# Mutating a minibinder against a bacterial Hpt domain-containing protein

Target, a bacterial Hpt domain-containing protein: MTIDNLKAYGADTDTGLSRCVGNEALYLKLVKMMIEDKNFALLENAIIEGDLNSAFEIAHALKGTTGNLALTPLYDEICEIVEPLRRREDHYDYSSQYQMILTQLHRLSEFAGL

Starting minibinder: SSERLNRIEELGEEVAETGDEGVLEELIEEIRELKKKFVEENGGQEVANLVDDVLNVVKWLEKNGELKLAAKFIVDVIKKKIVEVEREYNR

All structures and binding outcomes here come from computation, not from measurement.

## Step 1: p.Trp60Tyr + p.Leu61Glu + p.Glu66Asp + p.Leu69Phe

What happens when binder helix 3, helix 4 and their connecting loop change together?

Result: The variant ranks far lower than the starting design. Originally, Trp60 and Leu61 cover target Leu30 and Met33, Glu66 forms a salt bridge with target Lys29, and binder Leu69 meets target Leu26 and Lys29. The variant cannot be placed reliably. A charge at 61 may suit the nonpolar patch poorly, but no mutation is isolated.

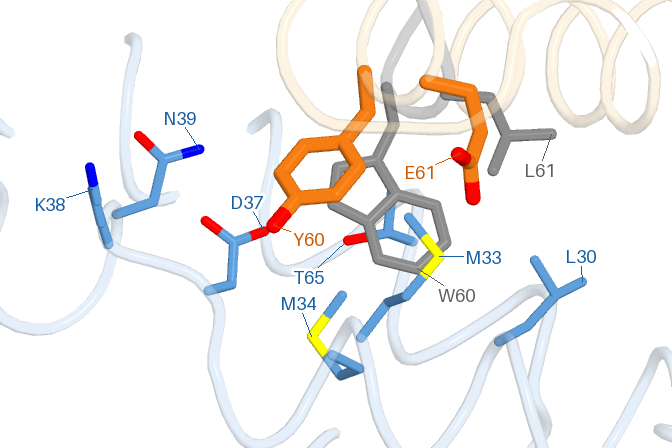
Close-up of p.Trp60Tyr + p.Leu61Glu laid onto the earlier pose, with old side chains gray, new ones orange, and target residues including Leu30, Met33 and Asp37 blue. These views use one predicted model apiece and draw its polar contacts as dashes; the description keeps to bonds found in a majority of the models.

## Step 2: p.Asn56Glu + p.Leu69Gln

How does the binder fare with an acid on helix 3 and an amide on helix 4?

Result: It is predicted to bind more weakly. Asn56 hydrogen-bonds to target Asn68 and the Thr65 backbone, while binder Leu69 provides nonpolar contact with target Leu26. Either may be disturbed, though the new arrangement is uncertain.

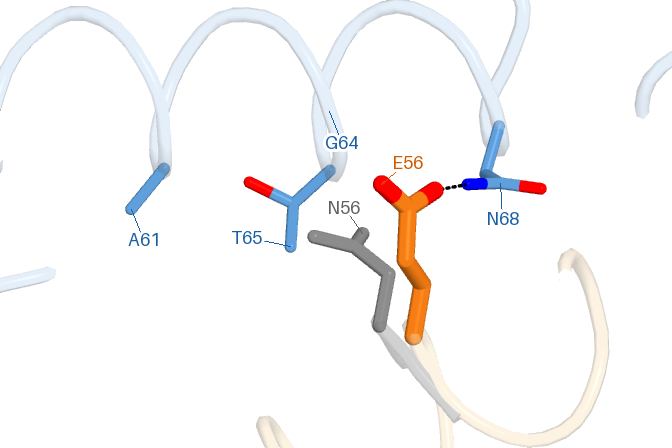
The p.Asn56Glu site with target Gly64, Thr65 and Asn68.

## Step 3: p.Trp60Ile

What does exchanging a large aromatic side chain on helix 3 for a branched aliphatic one do?

Result: The mutation is predicted to boost binding, and this becomes the working design. Trp60 spans target Leu30, Met33, Met34, Thr65 and Leu69 and hydrogen-bonds to Asp37; isoleucine keeps only Leu30 and Thr65. The binder shifts, bringing Asp53 against target Arg19 and Val57 against target Leu26, while Asn56 loses its hydrogen bond to target Asn68. The smaller side chain may let the whole helix settle better.

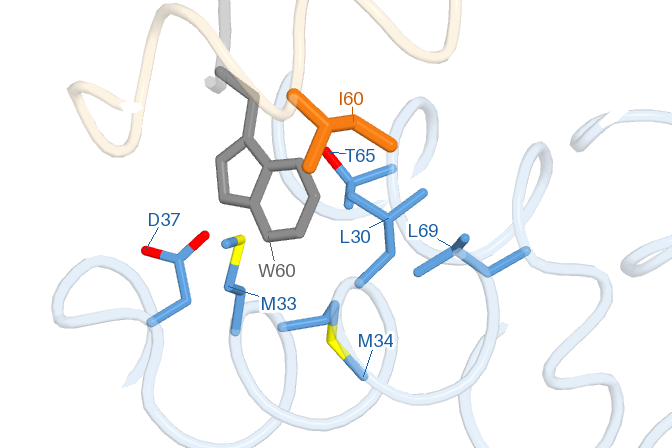
The p.Trp60Ile site with target Leu30, Met33, Asp37 and Thr65.

## Step 4: p.Asn64Trp + p.Glu66Asp + p.Val77Leu

What if two helical side chains grow while the loop's acid shortens?

Result: Predicted affinity is much lower. In the working design, Asn64 touches target Met33, Glu66 pairs with target Lys29, and Val77 meets target Val21. No dependable complex emerges, so crowding and a stretched salt bridge are only possibilities.

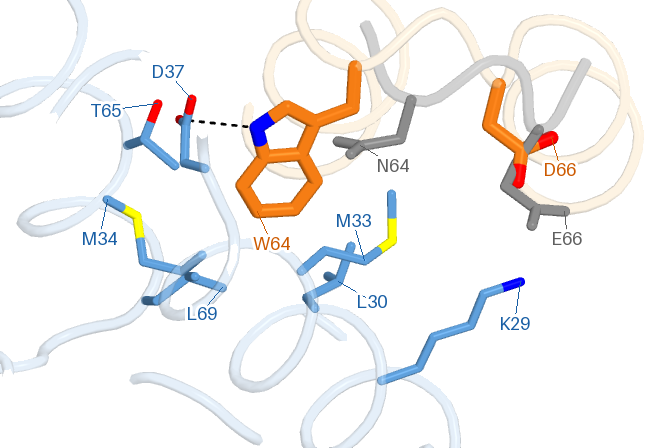
Mutations p.Asn64Trp + p.Glu66Asp with target Lys29, Met33 and Asp37.

## Step 5: p.Val57Tyr

How does tyrosine compare with valine at this helix 3 position?

Result: It ranks far lower. Val57 rests against target Leu26 and Leu30. Tyrosine keeps Leu30 and reaches target Asn68 and Leu69, hydrogen-bonding to both, while binder Phe73 leaves target Val21. The bulky ring may unsettle neighboring packing at a cost the hydrogen bonds do not repay.

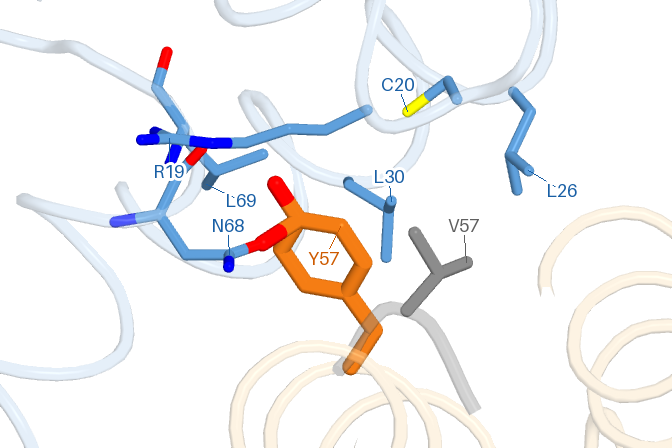
The p.Val57Tyr site with target Leu26, Leu30, Asn68 and Leu69.

## Step 6: p.Ile60Leu + p.Phe73Arg

What follows from leucine at 60 combined with arginine on helix 4?

Result: The pair is expected to hurt binding greatly. Ile60 contacts target Leu30 and Thr65, and Phe73 covers target Cys20, Val21 and Leu26. The variant's position is unresolved. Placing a charge against that nonpolar cluster seems the likelier problem, since leucine preserves the chemistry at 60.

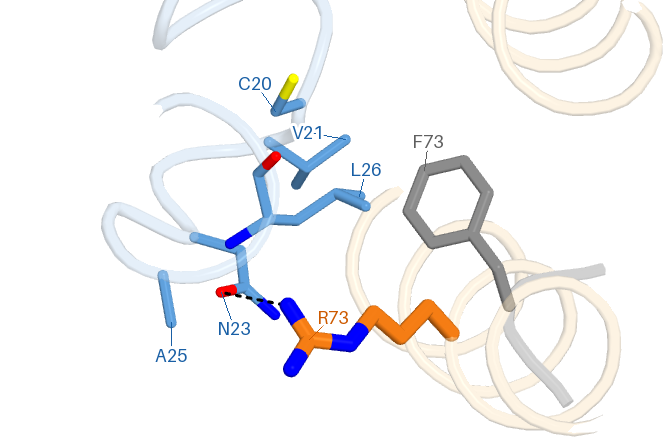
The p.Phe73Arg site with target Cys20, Val21 and Leu26.

## Step 7: p.Asp53Glu + p.Leu61Phe + p.Glu66Ala

What comes of enlarging two helix 3 residues and trimming the loop's glutamate?

Result: The variant is predicted to bind much more weakly. Beforehand, Asp53 lies against target Arg19, and Leu61 sits among target Leu26, Leu30 and Met33. Alanine cannot keep Glu66's salt bridge to target Lys29, but without a trustworthy structure the cause stays open.

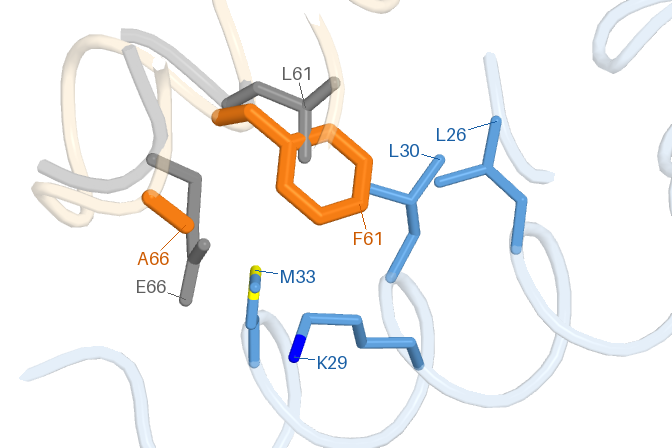
Mutations p.Leu61Phe + p.Glu66Ala laid onto the earlier pose, with target Leu26, Lys29, Leu30 and Met33.

## Step 8: p.Asn56His + p.Leu61Met + p.Glu66Tyr

How do histidine and methionine on helix 3 fare alongside tyrosine in the loop?

Result: Together they rank far lower. They replace Asn56 beside target Asn68, Leu61 on the nonpolar patch, and the acid facing target Lys29. Losing the charge pair may contribute, although the new contacts cannot be determined.

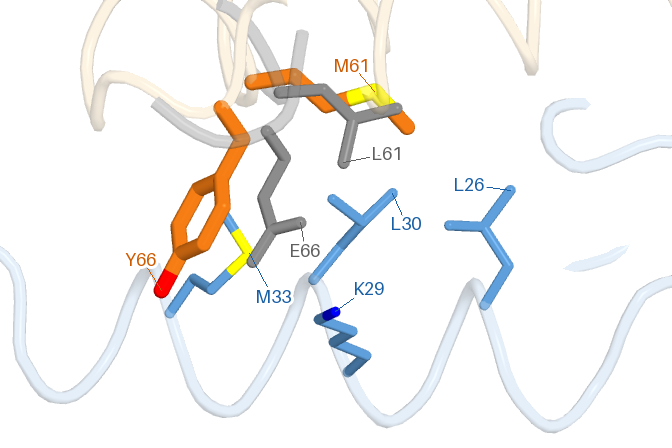
Mutations p.Leu61Met + p.Glu66Tyr with target Leu26, Lys29, Leu30 and Met33.

## Step 9: p.Asn56Ser + p.Ile60Thr + p.Phe73Tyr

What is the effect of introducing hydroxyl groups on helices 3 and 4?

Result: They are predicted to diminish binding sharply, and no clear binding mode appears. Asn56 normally meets target Asn68, Ile60 target Leu30 and Thr65, and Phe73 the cluster around target Cys20. Burying hydroxyls without hydrogen-bond partners is costly, which could apply at 60 or 73.

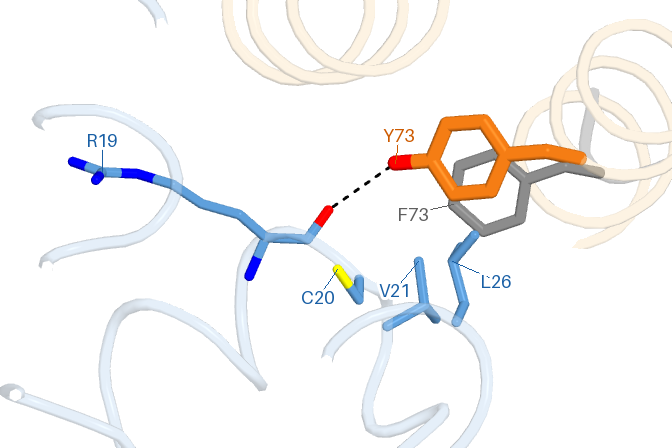
The p.Phe73Tyr site with target Cys20, Val21 and Leu26.

## Step 10: p.Leu61Tyr + p.Lys63Tyr

What do two tyrosines near the end of helix 3 do?

Result: Predicted affinity is far lower. Leu61 fits against target Leu26, Leu30 and Met33, and Lys63 forms a salt bridge with target Asp37. Added bulk or lost charge could be responsible; the modelled complex is too uncertain to say.

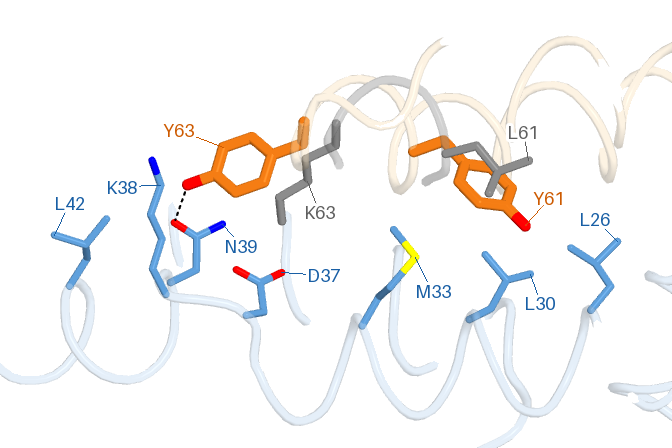
Mutations p.Leu61Tyr + p.Lys63Tyr with target Leu26, Leu30, Met33 and Asp37.

## Step 11: p.Leu50Ile + p.Lys63Gln + p.Glu66Tyr + p.Val77Ile

What if two conservative helical swaps accompany the removal of two charges?

Result: The combination ranks far lower, with no reliable placement. Leu50 and Val77 both touch target Val21, and their replacements stay nonpolar. Glutamine and tyrosine cannot reproduce the salt bridges to target Asp37 and Lys29, a plausible but untested explanation.

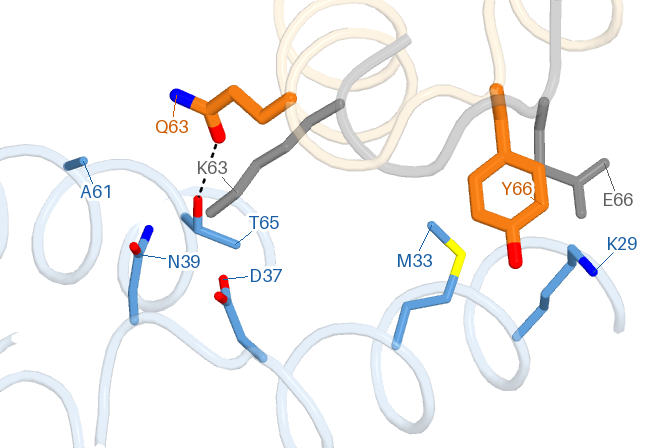
Mutations p.Lys63Gln + p.Glu66Tyr with target Lys29, Met33 and Asp37.

## Step 12: p.Ile60Ser

How does a small polar residue perform at position 60?

Result: Serine is expected to hurt binding severely. Its contacts are unresolved, but it has little of the hydrocarbon that isoleucine presents to target Leu30 and Thr65. With step 3, this suggests that the site prefers a medium-sized nonpolar side chain.

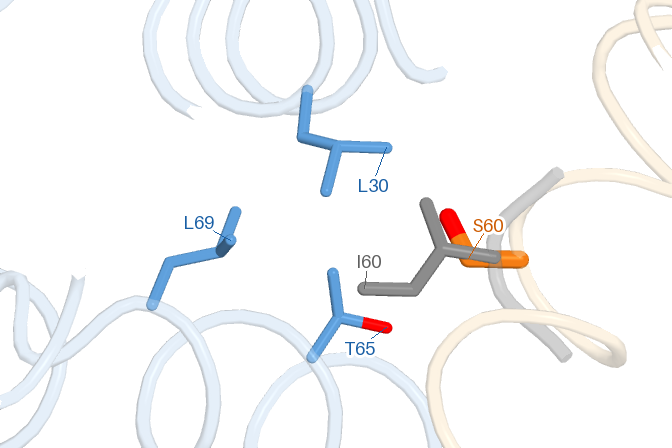
Mutation p.Ile60Ser laid onto the earlier pose, with target Leu30, Thr65 and Leu69.

## Step 13: p.Glu9Ile + p.Leu69Glu

What happens when helix 1 loses a glutamate and helix 4 gains one?

Result: The variant is predicted to bind more tightly, and both mutations join p.Trp60Ile in the working design. Binder Leu69 leans on target Lys29; glutamate keeps that contact and adds a salt bridge. Binder Lys81 also reaches target Val21. Position 9 has no lasting target contact in either form, so the charge pair is the likelier cause, though it is not tested alone.

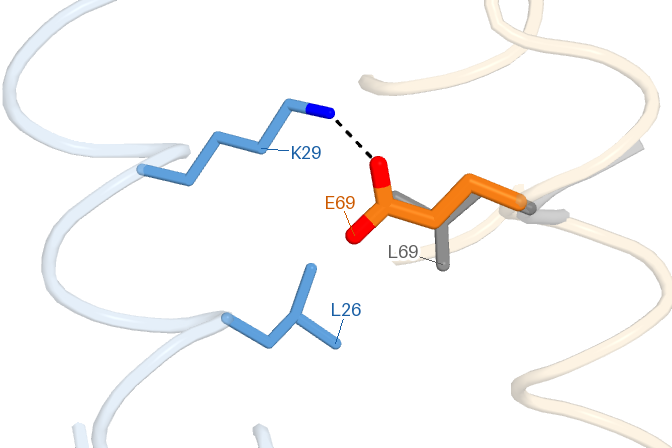
The p.Leu69Glu site with target Leu26 and Lys29.

## Step 14: p.Glu41Arg + p.Val57Leu + p.Ile78Val + p.Glu84Val

How does leucine at 57 fare together with mutations in a loop and helix 4?

Result: The set ranks higher, and all four enter the working design. Val57 touches target Cys20, Leu26 and Leu30; leucine trades Leu26 for Arg19. Binder Glu69 picks up target Leu26, while Leu50 leaves target Val21. Leucine may fill the site better, but the other mutations, despite lacking steady target contacts, could act through the fold.

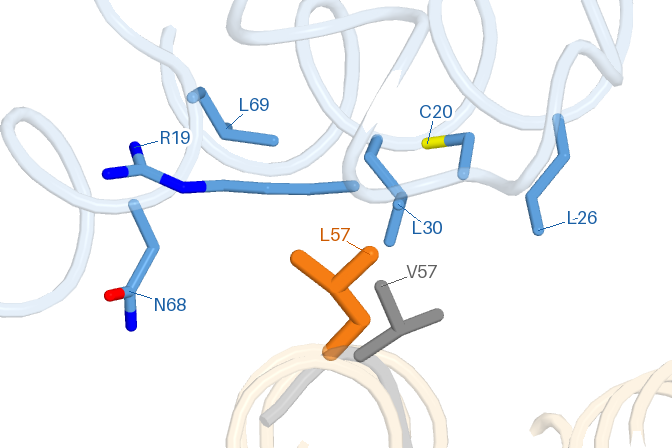
The p.Val57Leu site with target Arg19, Cys20, Leu26 and Leu30.

## Step 15: p.Leu57Phe

What does phenylalanine do at the same position?

Result: It is predicted to diminish binding. The ring keeps target Arg19, Cys20 and Leu30 and adds Asn68 and Leu69. However, binder Ile60 loses target Leu69, and Phe73 loses target Val21. As with tyrosine, an aromatic ring here seems to gain contacts at its neighbors' expense.

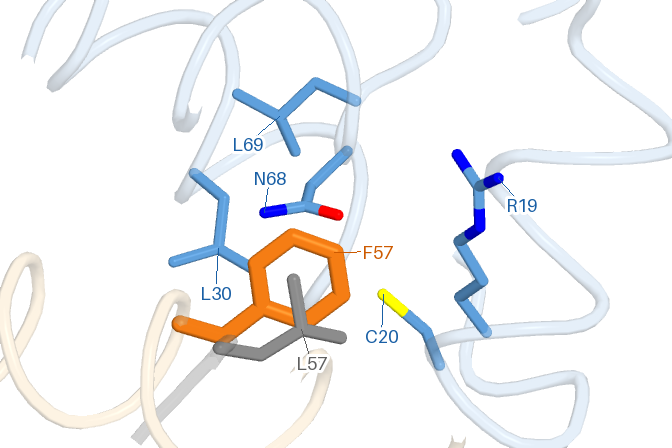
The p.Leu57Phe site with target Arg19, Cys20, Leu30, Asn68 and Leu69.

## Step 16: p.Asn56Met + p.Ile60Leu + p.Phe73Leu

What comes of placing methionine and two leucines across helices 3 and 4?

Result: Predicted affinity is higher, and the working design takes all three. Met56 keeps target Asn68 and adds Gly64. Leu60 holds target Leu30 and Thr65 and exchanges Leu69 for Met33. Leu73 retains target Cys20 and Leu26 but releases Val21. Nearby, binder Asp53 gains a salt bridge to target Arg19 and a hydrogen bond to Asn68. Repacking may align these polar partners, though no single mutation can be credited.

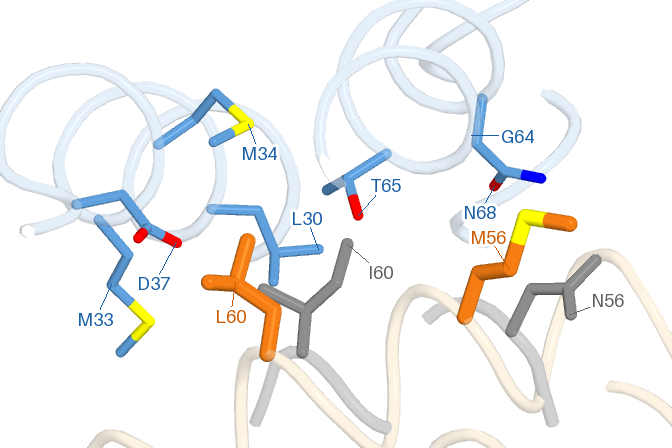
Mutations p.Asn56Met + p.Ile60Leu with target Leu30, Met33, Gly64, Thr65 and Asn68.

## Step 17: p.Glu3Asp + p.Glu26Asp + p.Leu57Val

What if valine returns to 57 while acids on helices 1 and 2 shorten?

Result: The variant is predicted to bind much more weakly. Leu57 reaches target Arg19, Leu30, Asn68 and Leu69, whereas valine meets Cys20 and Leu26. Binder Asp53 loses its salt bridge and hydrogen bond, and Met56 leaves target Gly64. Binder positions 3 and 26 make no steady target contact, which points toward 57 as the cause.

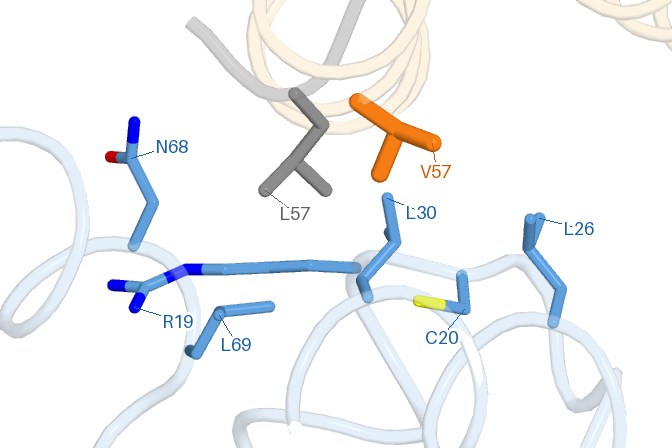
The p.Leu57Val site with target Arg19, Cys20, Leu26, Leu30 and Asn68.

## Which design ranks highest?

The working design from step 16 is the overall best and ranks far higher than the start. It carries p.Glu9Ile + p.Glu41Arg + p.Asn56Met + p.Val57Leu + p.Trp60Leu + p.Leu69Glu + p.Phe73Leu + p.Ile78Val + p.Glu84Val, and its interface is predicted with confidence.

Final sequence: SSERLNRIIELGEEVAETGDEGVLEELIEEIRELKKKFVERNGGQEVANLVDDVLMLVKLLEKNGELKEAAKLIVDVVKKKIVVVEREYNR

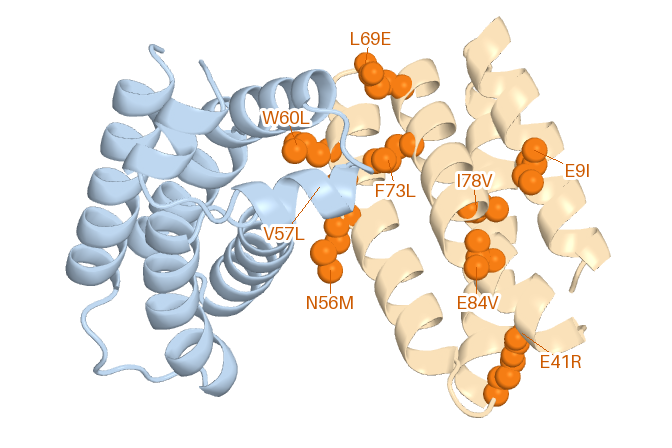
The whole final complex, with the target pale blue, the binder pale orange, and side chains that differ from the start as orange spheres.

## What does this target want from a binder?

The predictions favor a core of medium-sized aliphatic side chains. Leucines at binder positions 57, 60, 61 and 73 cover the surface around target Cys20, Leu26, Leu30 and Met33, with Met56 alongside at target Gly64 and Asn68. Isoleucine also serves at 60.

Around this core they favor complementary charges: binder Asp53 for target Arg19, Lys63 for target Asp37, and Glu66 for target Lys29. Binder Lys81 hydrogen-bonds to target Ser18. Binder Glu69 pairs with target Lys29 when introduced, though its final contact is with target Leu26.

They disfavor aromatic rings at 57 and serine at 60, and rank tryptophan below isoleucine at 60, each tested alone. Returning to valine at 57, placing polar groups at 73, and replacing Leu61, Lys63 or Glu66 also look unfavorable, but that evidence comes only from combined mutations.